# Shaping a minibinder against TBCC domain-containing protein 1

The target was the C-CAP/cofactor C-like domain of zebrafish TBCC domain-containing protein 1.

Target sequence: PPGSRLVLMSQVCKQTLAKDSEKLNDVNIKLHRCSEAFIYLLSPLWSVTLDKCRNSTLVLGPVRTSVHIQSCENVRVVCVAGRLTIGGSFNCTIHSLTPTRPLLLPGNASLTLGPFHTQYPTLEDHMASAGLAVVPNLWNQPLLFGV

Starting minibinder, 94 residues: MAKFKNYEDLLEELLEAVKERIRRSPSSKGRISKKDFLRVAHDVGRAFERAVPDQEEKSINQFAHIVAFLNKQKKESLSLEEVEAFLKTLLPKR

Structure prediction before any mutation:
């Protein structure tokens, strides 16, 4: 069933990882302690958590529910997501398409938010699969919580 | 001139890098594997980012296009003609 599986990618270091596999469709992804990595996961995903990643670039296929970025440093994230939450993160750049207001929790500094800027052949089909085919983009309307 | 000035230079350099990779590998019979193409594309994109400030967005976009394209290919390698045709779709004249 969708959203029932978790794929943990821990300590991916100094490498480029590119996956667009039906095996990742509707999977929960946790990226943990990745560093100096370029990670492209171009499948429709259920949820994504980035935790304690640094000096990395993440390009995600459309995420049905949420992308949560916590305790990251010098990370660039490109995503289409139902919801976006960022906390405890420093010097990160997030380019997103999200129909809900990005939620900024305590502990962030030097964040840059920008609009989703990536296009590739499977994107539209995957956005449809994630229920995000025709939605407004609220990337520039963040909500501050507890700051 | 071998230095990057713009996005079209990036595509030209990528194509030339693919040609060189194929040339260096006679057993490839004029083809480049998906793995080798991804590596070449990554290396050229990194060089572009170093040479042209504030262009990381275009490098990320190009690499995402390549990943998505390669994931749709059923074969594990591409001919030079297939690479050229794909790269032409990335030109801004669309």
């Amino acid at each position: 069933p969708p959203g029932s599986r978790l794929v943990l990618m821990s300590q991916v270091c100094k490498q480029t990882l590119a996956k667009d596999s039906e095996k990742l469709n509707d999977v929960n992804i946790k990226l943990h302690r990745c560093s100096e990595a370029f990670i492209y996961l171009l499948s429709p995903l259920w949820s994504v958590t980035l935790d304690k990643c640094r000096n990395s670039t993440l390009v995600l296929g459309p995420v049905r529910t949420s992308v949560h970025i916590q305790s990251c440093e010098n990370v660039r994230v490109v995503c289409v997501a139902g919801r976006l939450t960022i906390g405890g993160s420093f010097n990160c750049t997030i380019h997103s398409l999200t129909p809900t207001r990005p939620l900024l929790l305590p502990g962030n500094a030097s964040l840059t938010l920008g609009p989703f800027h990536t296009q590739y052949p499977t994107l539209e089909d995957h956005m449809a699969s994630a229920g995000l085919a025709v939605v407004p983009n609220l990337w520039n309307q963040p909500l501050l919580f507890g700051v | 001139m071998a230095k990057f000035k713009n996005y079209e230079d990036l595509l030209e350099e990528l194509l030339e890098a693919v040609k060189e990779r194929i040339r260096r590998s006679p057993s490839s019979k004029g083809r480049i594997s998906k793995k080798d193409f991804l590596r070449v594309a990554h290396d050229v994109g990194r060089a572009f980012e170093r040479a042209v400030p504030d262009q990381e967005e275009k490098s990320i976009n190009q690499f995402a296009h390549i990943v998505a394209f390669l994931n749709k290919q059923k074969k594990e390698s591409l001919s030079l003609e297939e690479v050229e045709a794909f790269l032409k779709t990335l030109l801004p004249k669309r």

The site combined a face of strands, carrying target T16, A18, F38, Y40 and R76, with loops carrying D20, L42 and the stretch from H117 to P121. The binder's second helix lay against target T16 and F38, while its third reached across both strands and loops.

All structures and outcomes described here were computed predictions, not experimental measurements. Each round made one or more swaps in the binder, starting from the best version so far, called the working design.

## Round 1: R46→L/S59→R

Predicted binding to the target improved after R46→L/S59→R, and both swaps were kept. In helix 2, leucine preserved the contact that arginine had made with target F38. In helix 3, serine had lacked a steady partner, whereas R59 reached the same ring. Both new side chains offered nonpolar carbons to an aromatic surface, but neither could be credited alone.

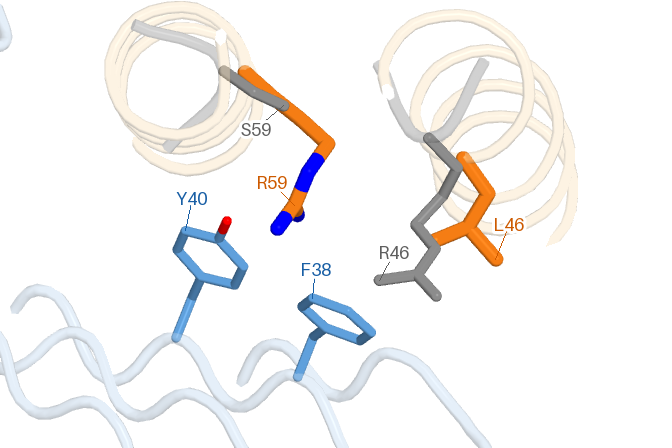
R46→L/S59→R near target F38 and Y40, with old side chains in gray, new ones in orange and target residues in blue. The close-ups each come from a single predicted structure, whose polar contacts are dashed; the description keeps to bonds found in a majority of the models.

## Round 2: R59→S

The modelled effect of R59→S was weaker target engagement, so arginine stayed. With R59 no longer resting on target F38, the binder could not be placed reliably. Arginine therefore appeared to matter alongside L46, though not necessarily through that one contact.

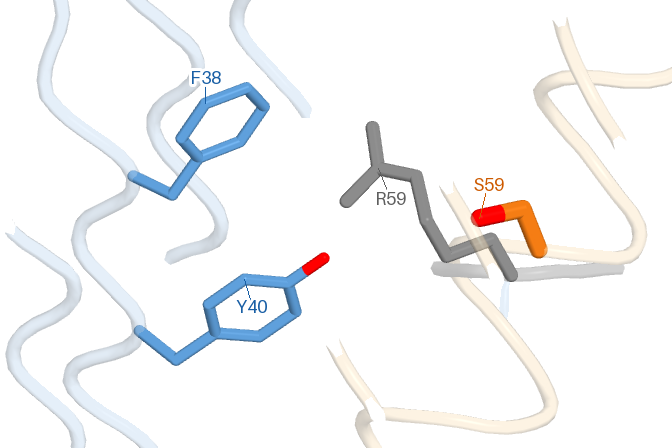
R59→S beside target F38 and Y40.

## Round 3: L38→I/H65→K

Given L38→I/H65→K, binding was expected to stay about level, and neither swap was adopted. In helix 2, I38 settled against target A18, which leucine had only grazed. In helix 3, K65 kept histidine's hydrogen bond to the target Q119 backbone and its contact with Y120, but lost P121. Elsewhere, binder K72 met target T122 and binder R59 left target F38. Gains and losses may have cancelled.

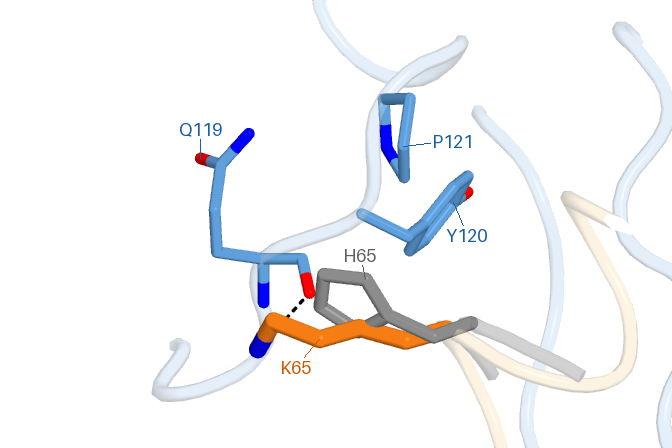
H65→K with target Q119, Y120 and P121.

## Round 4: R39→K

Computed binding after R39→K was essentially unchanged, and the working design kept arginine. Neither side chain at this helix 2 position had a steady target partner, and both were positive, which probably explained the tolerance. Target R76 traded its salt bridge with binder E56 for one with E49.

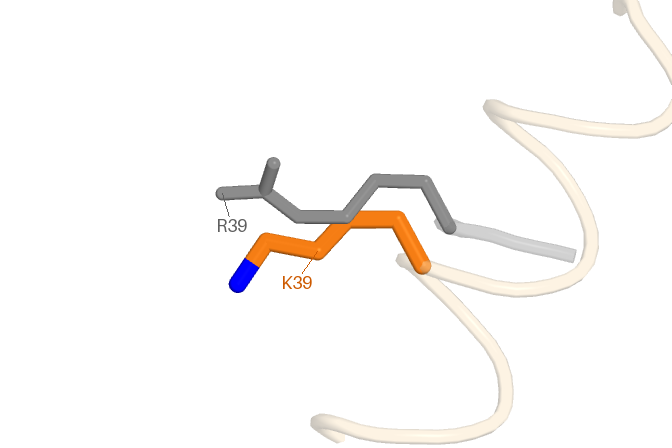
R39→K, with no target residue near enough to be drawn.

## Round 5: E57→T

E57→T reduced predicted engagement and was discarded. Both residues touched target H117 from helix 3. However, binder H65 lost its hydrogen bond to the target Q119 backbone, and binder R59 left target F38. Other contacts formed, including a hydrogen bond from binder N71 to target D20, so the cost of the shorter, uncharged side chain had no clear explanation.

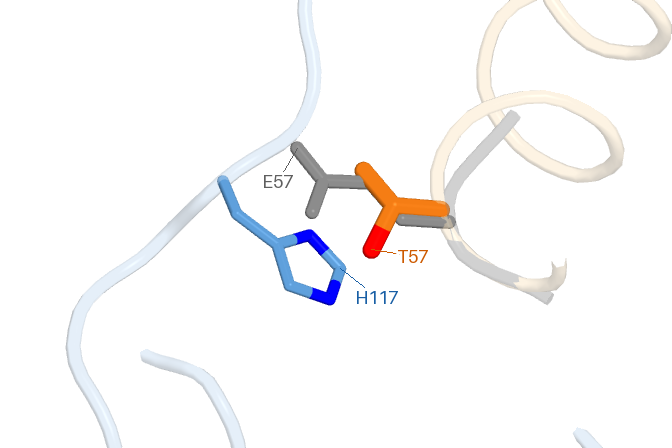
E57→T next to target H117.

## Round 6: N71→Q

With N71→Q, modelled binding held about level, and asparagine remained. N71 in helix 3 had rested against target D20, while glutamine, one carbon longer, only brushed K19, S21 and L42. The extra reach apparently gave the amide no better partner.

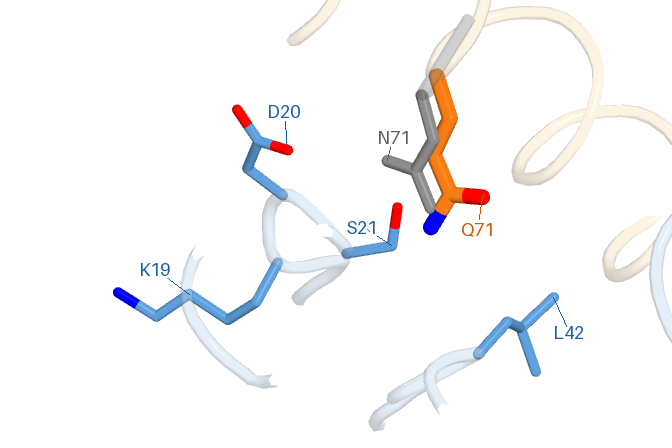
N71→Q among target K19, D20, S21 and L42.

## Round 7: A64→L

Predicted binding improved after A64→L, which entered the working design. Alanine in helix 3 had touched only target Y120, but leucine also reached L42 and V59. Binder H42 gained a hydrogen bond to target Y40, although binder H65 lost its bond to the target Q119 backbone. In this setting, fuller contact with a hydrophobic patch plausibly outweighed the disturbance next door.

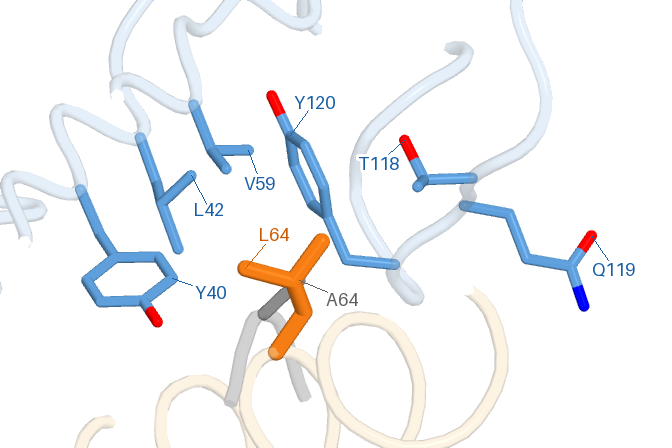
A64→L with target Y40, L42, V59, T118, Q119 and Y120.

## Round 8: V67→A

The computed effect of V67→A was poorer engagement, so valine was retained. From helix 3 it had pressed against target L42, whereas alanine only skimmed L42 and D20. Removing two methyl groups probably left the side chain too short for useful hydrophobic packing.

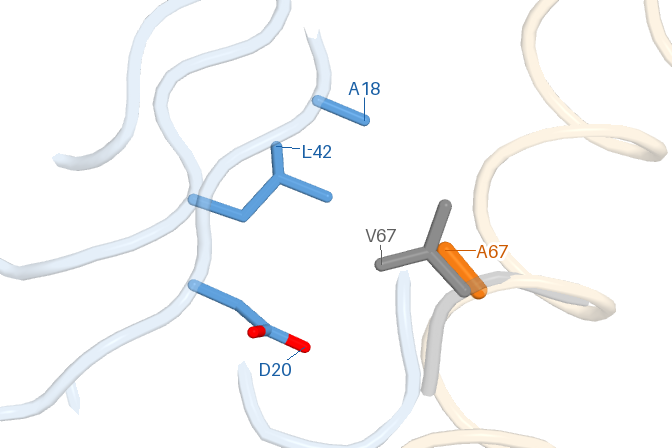
V67→A near target A18, D20 and L42.

## Round 9: N61→H

Given N61→H, binding was predicted to drop, and the swap was set aside. Asparagine in helix 3 had touched target T118 and hydrogen-bonded to the Q119 backbone. Histidine still bonded to Q119, but no longer to its backbone, and both this position and binder I60 lost target T118. The bulkier ring seemed to fit the loop less well than the small amide.

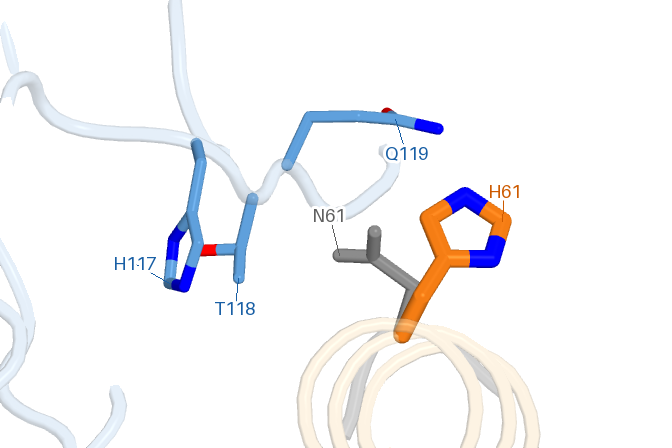
N61→H alongside target H117, T118 and Q119.

## Round 10: A68→V

Modelled binding strengthened after A68→V, and valine was carried forward. Alanine in helix 3 had reached only target P121, while valine lay against both Y120 and P121. Neighbouring binder V67 also gained target A18. The tyrosine and proline rings presented a nonpolar surface that a branched hydrocarbon probably covered better than a single methyl group.

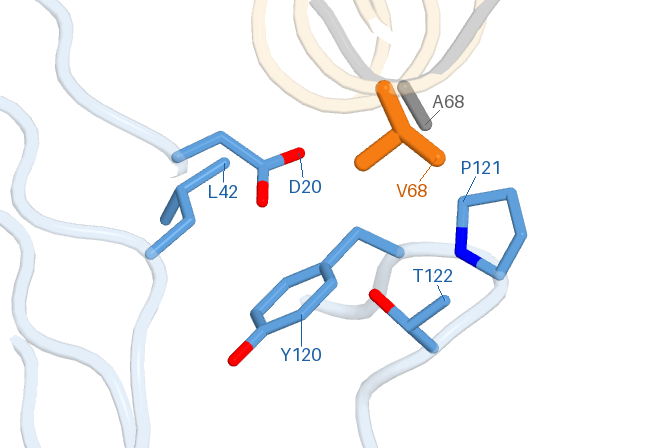
A68→V with target D20, L42, Y120, P121 and T122.

## Round 11: V68→N

V68→N lowered predicted engagement relative to the working design, which kept valine. Asparagine held on to target P121 and added a hydrogen bond to T122, but lost Y120. A polar group must give up water to bond at an interface, so the new bond may have repaid too little of the lost packing.

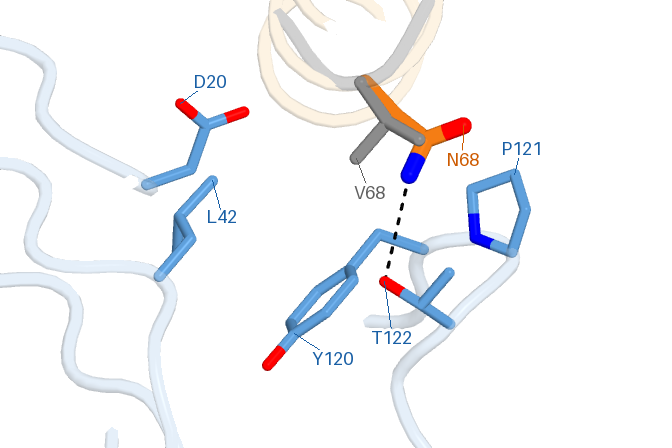
V68→N amid target D20, L42, Y120, P121 and T122.

## Round 12: E56→A

With E56→A, computed binding rose, and alanine was adopted. Glutamate in helix 3 had formed a salt bridge with target R76, and alanine simply packed against that residue. The binder shifted: its H42 and R59 gave up hydrogen bonds to target Y40, while H42 gained contacts with target K14 and Q15, including a backbone hydrogen bond to Q15. The new seating may have been worth more than the charge pair.

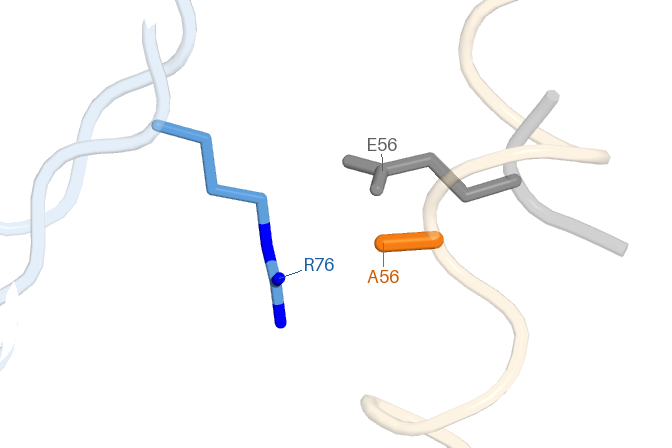
E56→A beside target R76.

## Round 13: L10→F/L64→A

Predicted binding improved after L10→F/L64→A, and both swaps joined the working design. Position 10 in helix 1 had no steady target contact before or after. L64 had by then been touching target Y40, L42 and T118, and alanine returned to Y120. Binder N61 regained its bond to the target Q119 backbone and binder I60 met target V59, though binder L46 left target F38.

Alanine may have suited the shifted pose, or phenylalanine may have helped the binder's own fold. The paired swaps left this unresolved.

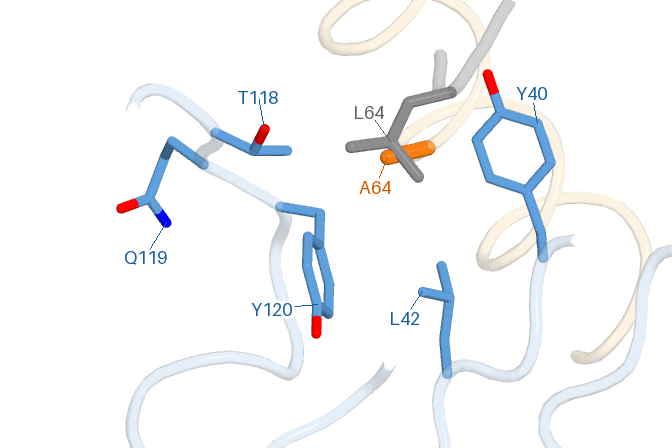
L64→A with target Y40, L42, T118, Q119 and Y120.

## Round 14: G45→L

The modelled effect of G45→L was a large loss of engagement, so glycine stayed. Glycine in helix 2 had just grazed target F38, and leucine found no steady partner. Binder H42 lost target K14 and its hydrogen bonds to the Q15 and T16 backbones. The added bulk probably kept the helix from sitting close to that strand.

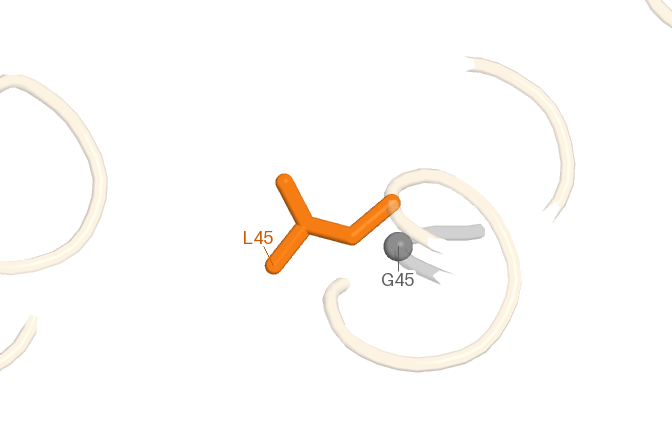
G45→L, with no target residue close enough to appear.

## Round 15: V68→S

Given V68→S, binding was expected to drop sharply, and valine was retained. Serine touched target P121 but lost Y120, as asparagine had. Farther away, binder H42 left target F38, and binder E49 and A56 lost target R76. This strengthened the inference that position 68 needed enough nonpolar surface to span both rings.

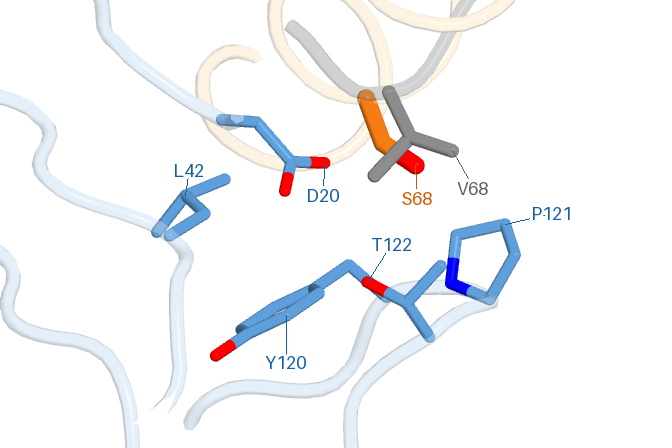
V68→S near target D20, L42, Y120, P121 and T122.

## Round 16: H42→N

Computed binding was far weaker after H42→N, and the swap was discarded. Histidine in helix 2 had touched target K14, Q15, T16 and F38 and bonded to the Q15 and T16 backbones. Asparagine kept only the F38 contact and a hydrogen bond to the T16 side chain. Binder R50 also lost its salt bridge with target E36. The smaller amide apparently could not match the ring's reach and bonding geometry.

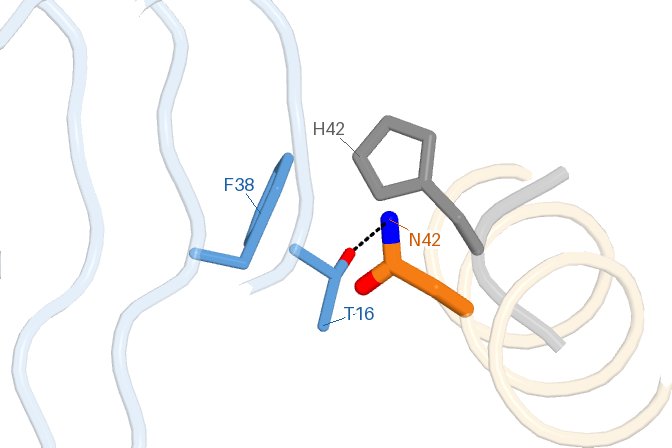
H42→N beside target T16 and F38, with the old binder laid onto the new pose.

## The final design

The best design came from round 13 and carried L10→F/R46→L/E56→A/S59→R/A68→V, with position 64 back at alanine. It was predicted to bind far better than the start, and its interface was modelled with confidence.

Final sequence: MAKFKNYEDFLEELLEAVKERIRRSPSSKGRISKKDFLRVAHDVGLAFERAVPDQAEKRINQFAHIVVFLNKQKKESLSLEEVEAFLKTLLPKR

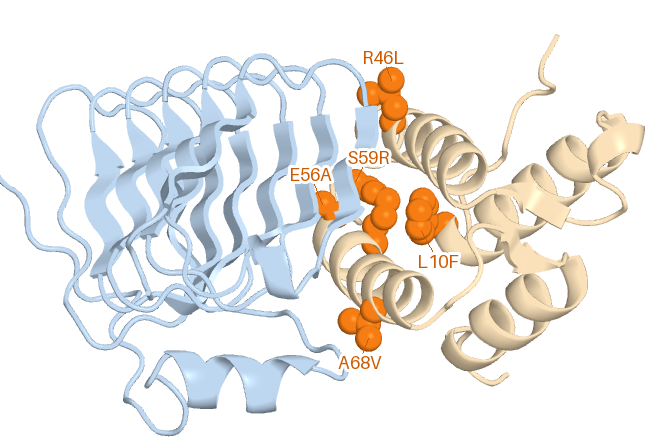
The whole final complex, with the target in pale blue, the binder in pale orange and side chains that differ from the start as orange spheres.

## What this target wanted from a binder

In helix 2, the predictions favored histidine at 42, bonded to the target backbone at Q15 and T16, and glycine over bulky leucine at 45. Binder E49 and R50 supplied salt bridges to target R76 and E36, though neither was tested by a swap.

In helix 3, they favored compact hydrophobic side chains: valine at 67 against target A18, Y40 and L42, valine at 68 across target Y120 and P121, and alanine at 56 beside target R76. Binder I60 and F63, never varied, added nonpolar packing on the strands. Asparagine at 61 suited the target Q119 backbone, while glutamate at 57 and arginine at 59 were preferred for less evident reasons. The best size at 64 remained open.

The changes to avoid, by these predictions, were adding bulk at 45, trimming 67, making 68 polar, and disturbing the backbone hydrogen bonds of 42 and 61. A salt bridge or an extra hydrogen bond did not by itself mean stronger predicted binding.